# Reshaping a minibinder against an AbiEii/AbiGii toxin family protein

Our target was a bacterial nucleotidyl transferase of the AbiEii/AbiGii toxin family: MKKTIEVINELQKEGIIRKYAVGGGIAAIIYIEPVLTYDLDILYIPEKEEKGLIDISPIYKFCEEKGYKFEREHIIINEIPVQFIPVYNKLVQEAVEQSVEVEYQNISINALKPEYSIAIMIQTFRQKDKERIIKFLEQTKTDQNLLQNILKKYDLEEKYNRFIDSSNE

We started from this 65-residue minibinder: NEIYEIVKRYLKRFRRAKSIDEFMKINKEAYNDVKKYLKENDDDDDDDDVQLYVVRLVIRLLRRQ

Structure prediction before any mutation:
Amino acid sequence: MKKTIEVINELQKEGIIRKYAVGGGIAAIIYIEPVLTYDLDILYIPEKEEKGLIDISPIYKFCEEKGYKFEREHIIINEIPVQFIPVYNKLVQEAVEQSVEVEYQNISINALKPEYSIAIMIQTFRQKDKERIIKFLEQTKTDQNLLQNILKKYDLEEKYNRFIDSSNE
Amino acid sequence: NEIYEIVKRYLKRFRRAKSIDEFMKINKEAYNDVKKYLKENDDDDDDDDVQLYVVRLVIRLLRRQ
């Protein structure tokens, strides 16, 4: 994990990606529980290329020059399958913009704030997302004002309240 | 398969996107078409992981094979 994150941090430092955050189930690893090895999802904001177009190829060119293997949408970086996912809606863009640098096992990692992770999981609402929302609420110090503001802004407040109400039963 | 063909219709627009806002707008349009297709064939109105699935298809299509 550490060596793989070092490569991701290098991509950001080199300006190939403007900003990233570790997302999906991997954000849970940082905040709430010990991990087994996972695929690493990197949410990112792309840079423009010479023609002013959005282009994802600079990431893959960098990785190709390093000799990493490619498997469909994954790149194997130091034995970890990594997927680079450009921000695909306004909630995710804001989540990455507001991401924070945290220290994990002596390396700096950009990670989603717990409140944004919860909001995204309410939006995706898969069974594993539902389980993780509860763990985040139980095991992290969630800023309730921030969470409620995000949920209201992105029209997730009713879905969140229904979920919380059903989970307390 | 049908979802792949729906998303593929947007490929030229994705390749011409000049900003992340434009990219996300195109993705939302593709997502809405995929959602409509799914609703007509298997109604699941609380599931939004389709957006992530759509963006993964976009990445696959944008990478030259």

Let me show you the site. The binder's second and third helices lay against the target's I85, P86, V87, Y88 and N89, where a strand runs into a loop. Around this largely hydrophobic patch, binder D21, R56 and R60 formed salt bridges with target K90, D41 and E73, respectively. One binder loop met target L53 and I54, while another, rich in aspartate, reached target R126, K159 and R162.

Every structure and outcome here was computed rather than measured. I'll call the best design at each point the baseline, and each variant was built from it and compared with it.

## M24Q and Y53D

This double mutant was predicted to bind more avidly than the starting design, and became the baseline. In helix 2, binder M24 had rested against target V87 through K90 and Q93. Glutamine hydrogen-bonded to the target's Q93 and the backbone of V87 and N89. In helix 3, binder Y53 had lacked a steady partner, whereas aspartate formed a salt bridge with target R126. Either swap, or both, could explain the gain.

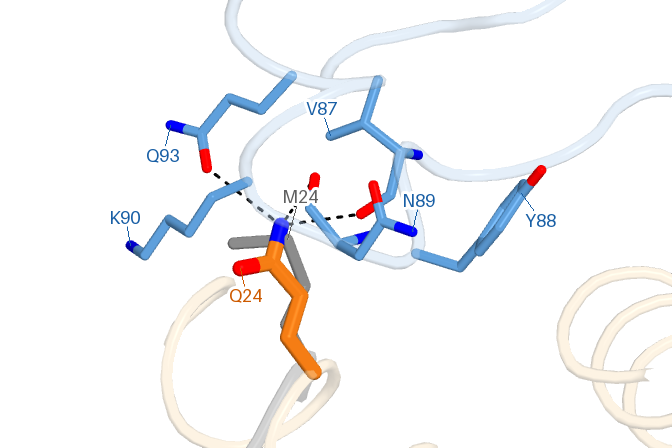
M24Q beside target V87 through K90 and Q93, with the old side chain gray, the new one orange and target residues blue. In every panel, a dashed line is a polar contact in that particular model; the discussion ignores those that don't recur across predictions.

## A17V

Basically, A17V left predicted binding about where it was, and the baseline stood. Both alanine and valine in this binder loop made a backbone-to-backbone hydrogen bond with target L53, which may be why the side chain mattered little.

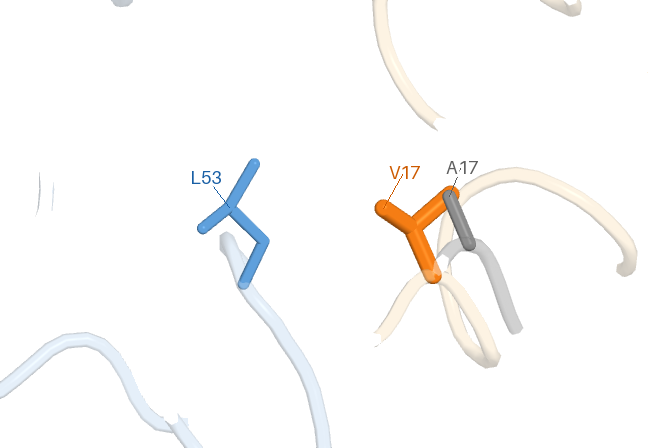
A17V beside target L53.

## Q51F

Swapped into the baseline, Q51F severely impaired modelled binding and was dropped. Binder Q51, in helix 3, had leaned on target Y88 and hydrogen-bonded to target N89. Phenylalanine is bulkier and cannot make that bond, though with no reliable placement for this variant, the cause remained uncertain.

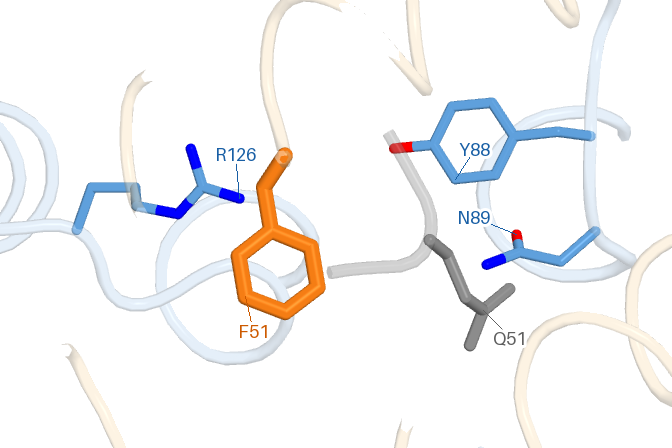
Q51F laid onto the earlier pose, near target Y88, N89 and R126.

## K18R and I59Y

The prediction was that this pair greatly weakened binding, so neither swap stayed. Binder K18 had grazed target L53, while arginine met target G52 and shared a backbone hydrogen bond with it. Binder I59, in helix 3, had touched target I56 and P86, and tyrosine added target Y60 and F84. So why the loss? Perhaps the ring was too bulky, but the contacts didn't settle it.

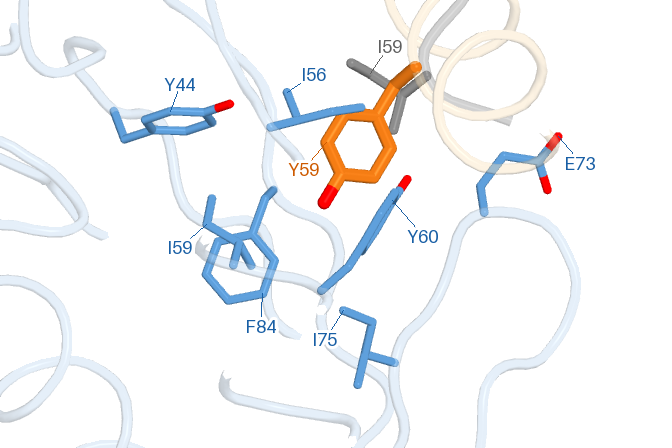
I59Y among target residues including I56, Y60, E73 and F84.

## D44L

The D44L mutant was expected to bind more avidly than the baseline, and replaced it. Neither side chain at this position in the binder's acidic loop made lasting contact with the target, so the contacts left the gain unexplained.

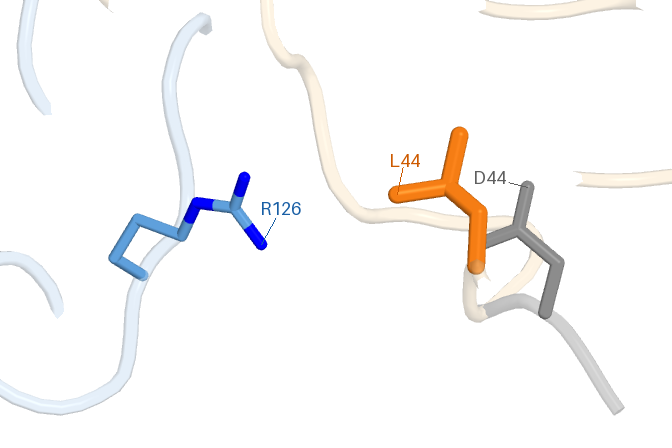
D44L with target R126.

## Q51E and V55E

Basically, these swaps pushed predicted binding far downward, and both were discarded. Binder Q51 and V55 had both sat against target Y88, with Q51 also bonding to target N89. The variant had no dependable bound structure. I suspect that placing negative charges against that aromatic ring was costly, since carboxylates resist giving up water.

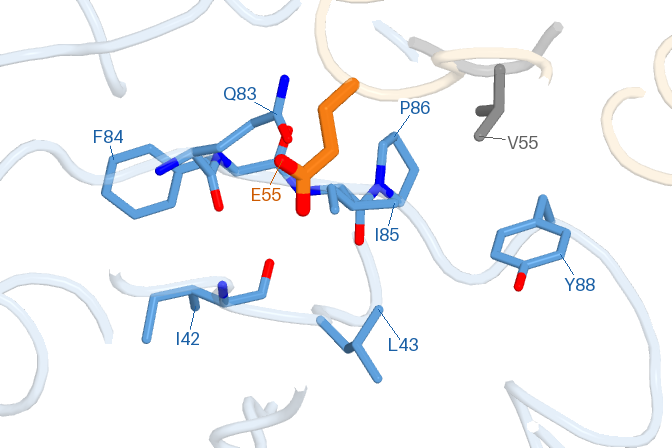
V55E laid onto the earlier pose, near target I85, P86 and Y88.

## Q24R and R56Q

Introduced together, these changes sharply impaired computed binding and were left behind. Arginine at binder position 24 kept glutamine's hydrogen bonds to target V87 and Q93 but lost the one to the target's N89 backbone. In helix 3, R56Q kept its bond to target Q83 but gave up the salt bridge to target D41. Bridges to target K90 and E73 also vanished, so I can't blame one swap.

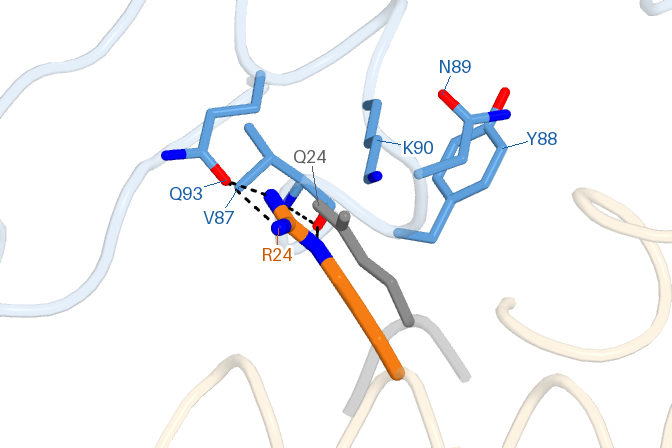
Q24R beside target V87, N89 and Q93.

## F23V and L62Q

The computed verdict was much weaker binding, and the baseline held. Binder F23, in helix 2, had covered target I54, P86 and Y88. Valine reached target L53 but no longer P86, and neighbouring binder Q24 lost its contacts with target V87 and Y88. Binder L62 had only brushed target I54, whereas glutamine bonded to the target backbone at I54 and I56. Those new bonds apparently did not make up for the losses.

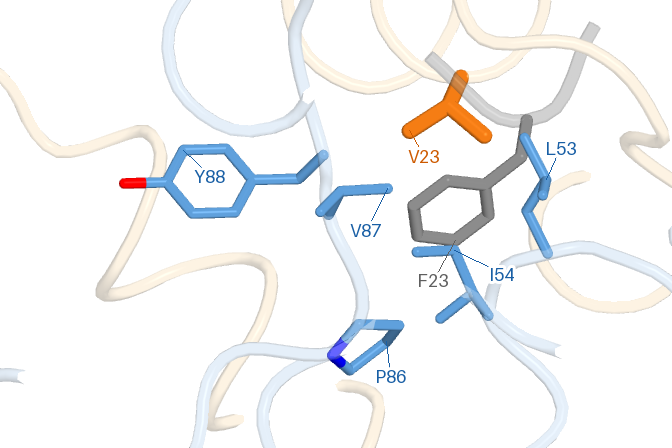
F23V among target L53, I54, P86, V87 and Y88.

## I3V and R56K

This mutant was predicted to bind much as the baseline did, and was not adopted. Binder position 3, in helix 1, had no stable target contact either way. Lysine at binder position 56 kept arginine's hydrogen bond to target Q83 but lost the salt bridge to target D41. That suggests the bridge was dispensable, at least with a positive charge still present.

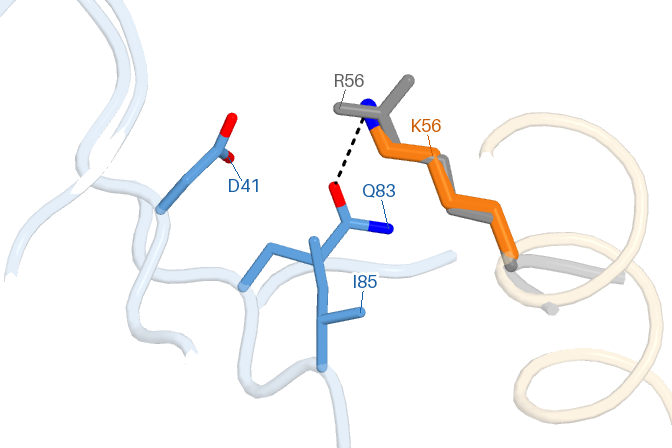
R56K beside target D41, Q83 and I85.

## Q24E and I59E

Put simply, this pair drove modelled binding steeply downward and was set aside. No trustworthy pose emerged, so we have only the old contacts to reason from. Glutamate lacks the amide with which binder Q24 could donate hydrogen bonds to the target backbone. At binder position 59, it put a charge where isoleucine had met the target's nonpolar I56 and P86. Either could have hurt.

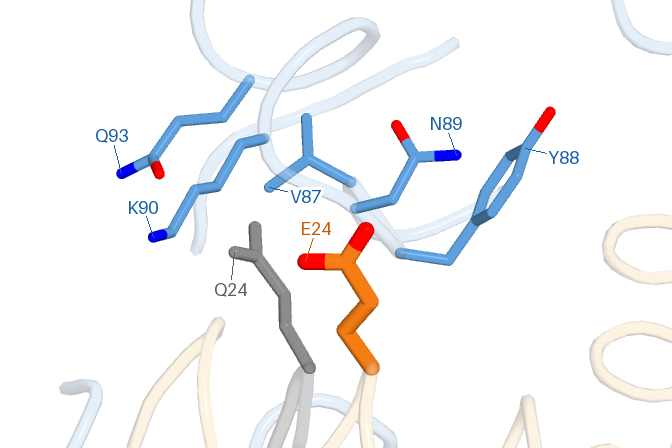
Q24E with target V87, N89 and Q93.

## D48I

Swapped into the baseline, D48I boosted predicted binding and was carried forward. In the acidic loop, binder D48 had only skimmed target T124, F125 and R126. Isoleucine settled against target R126, perhaps using the hydrocarbon portion of that arginine. Elsewhere, binder I20 gained contact with target V87, while binder I59 lost touch with target I56.

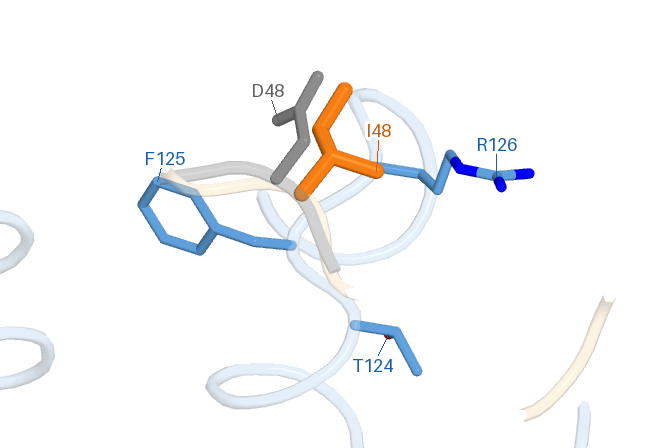
D48I beside target T124, F125 and R126.

## N32E

The expectation for N32E was essentially unchanged binding, so the baseline stayed. That fitted its place in helix 2, where neither asparagine nor glutamate consistently touched the target.

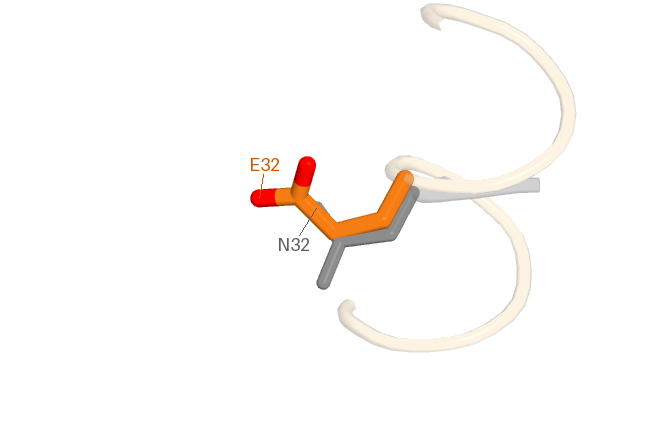
N32E, with no target residue close enough to draw.

## Q51R

The Q51R mutant was predicted to bind far less avidly than the baseline and was rejected. It could not be placed on the target with confidence. Arginine can donate hydrogen bonds, but its length and charge may have been ill suited to glutamine's spot beside target Y88 and N89.

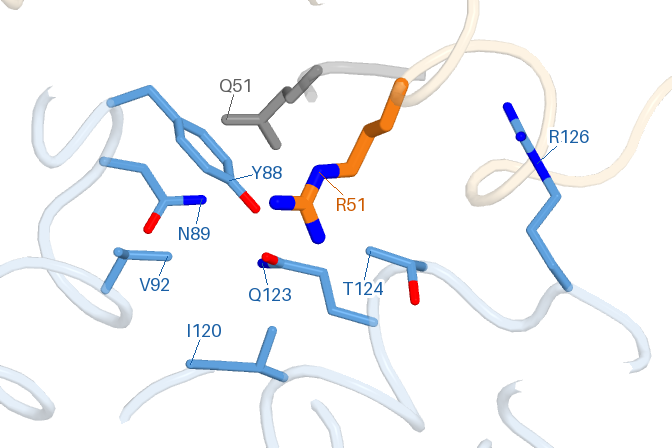
Q51R laid onto the earlier pose, near target Y88, N89, Q123 and R126.

## I59V and R60Q

Basically, these swaps pushed computed binding upward, and both entered the baseline. Binder I59 had been touching target P86, and the smaller valine met both P86 and I56 of the target. Binder R60 had sat near target R72, positive against positive, while neutral glutamine rested against target E73. Binder L62 also gained contact with target I56. Less repulsion and a closer fit were both plausible, but the swaps were never tested apart.

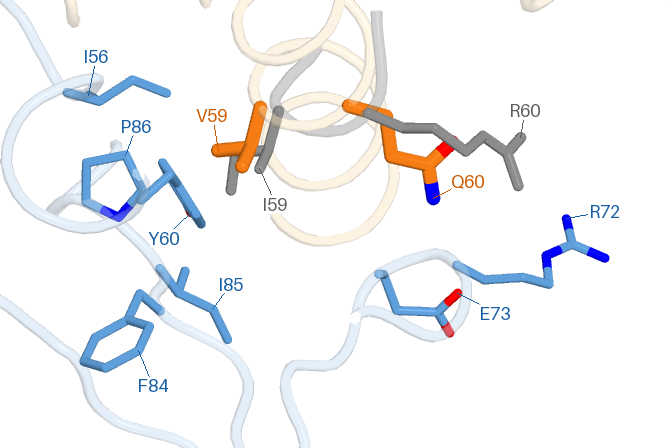
I59V and R60Q among target I56, R72, E73 and P86.

## Q24N

Placed in the baseline, Q24N greatly impaired predicted binding and was not retained. Asparagine offers the same amide as glutamine on a side chain one carbon shorter. It kept the hydrogen bond to the target's N89 backbone but lost those to target V87 and Q93, suggesting that reach mattered here.

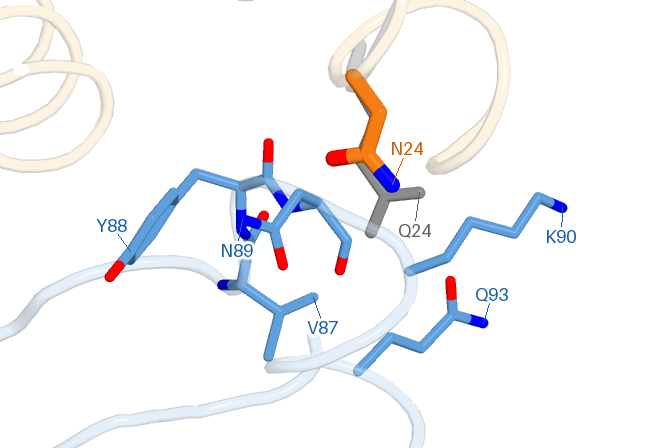
Q24N beside target V87, N89 and Q93.

## Q51M

The prediction was that Q51M weakened binding, so glutamine stayed. Methionine lay against target Y88 and N89 but could not reproduce the hydrogen bond to the latter. Its glutamine-like size may explain why the penalty was milder than with phenylalanine or arginine.

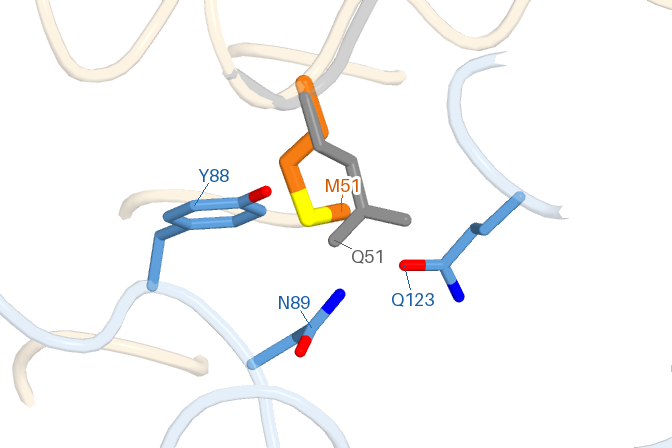
Q51M beside target Y88, N89 and Q123.

## Q51T

The Q51T mutant was expected to bind less avidly than the baseline and was not kept. Threonine preserved the contact with target Y88 but lost the bond to target N89. Although polar, it was probably too short.

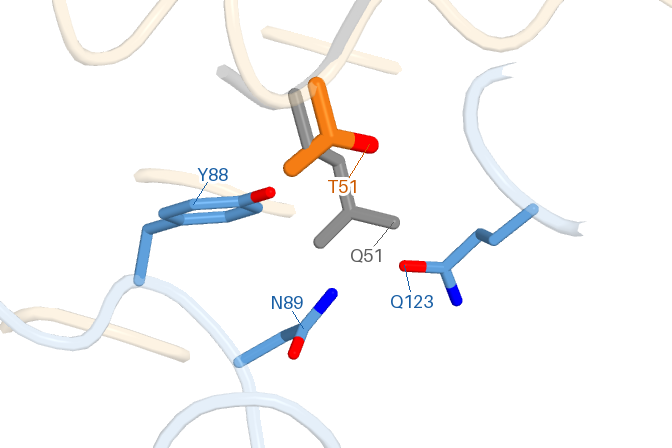
Q51T beside target Y88, N89 and Q123.

## M24Q, D44L, D48I, Y53D, I59V and R60Q together

The best design carried these six swaps, had a confidently modelled interface and was predicted to bind far better than the start.

Here is its sequence: NEIYEIVKRYLKRFRRAKSIDEFQKINKEAYNDVKKYLKENDDLDDDIDVQLDVVRLVVQLLRRQ

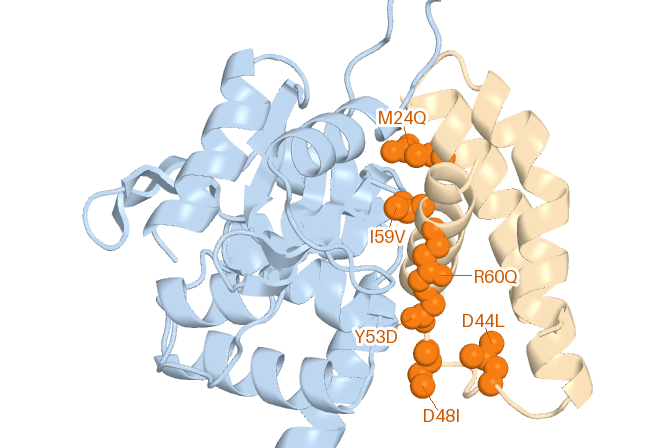
The whole final complex, with the target pale blue, the binder pale orange and side chains that differ from the start as orange spheres.

So what does this target want? The predictions most clearly favored glutamines at binder positions 24 and 51, both resting on target Y88 and hydrogen-bonding to its loop. Around them, the favored design held hydrophobic binder residues I20, F23, L52, V55 and V59 against target I85 through Y88.

Toward the edges, the predictions favored isoleucine at binder position 48 against target R126 and, for unclear reasons, leucine at 44. Paired swaps also supported aspartate at binder position 53, neutral glutamine at 60, and either arginine or lysine at 56.

As for what to avoid, the predictions argued against shortening binder Q24 and against every replacement tried for Q51. With less certainty, because the swaps came in pairs, they also disfavored a charge at binder position 24, glutamate at 55 or 59, a large ring at 59, and losing the ring at 23.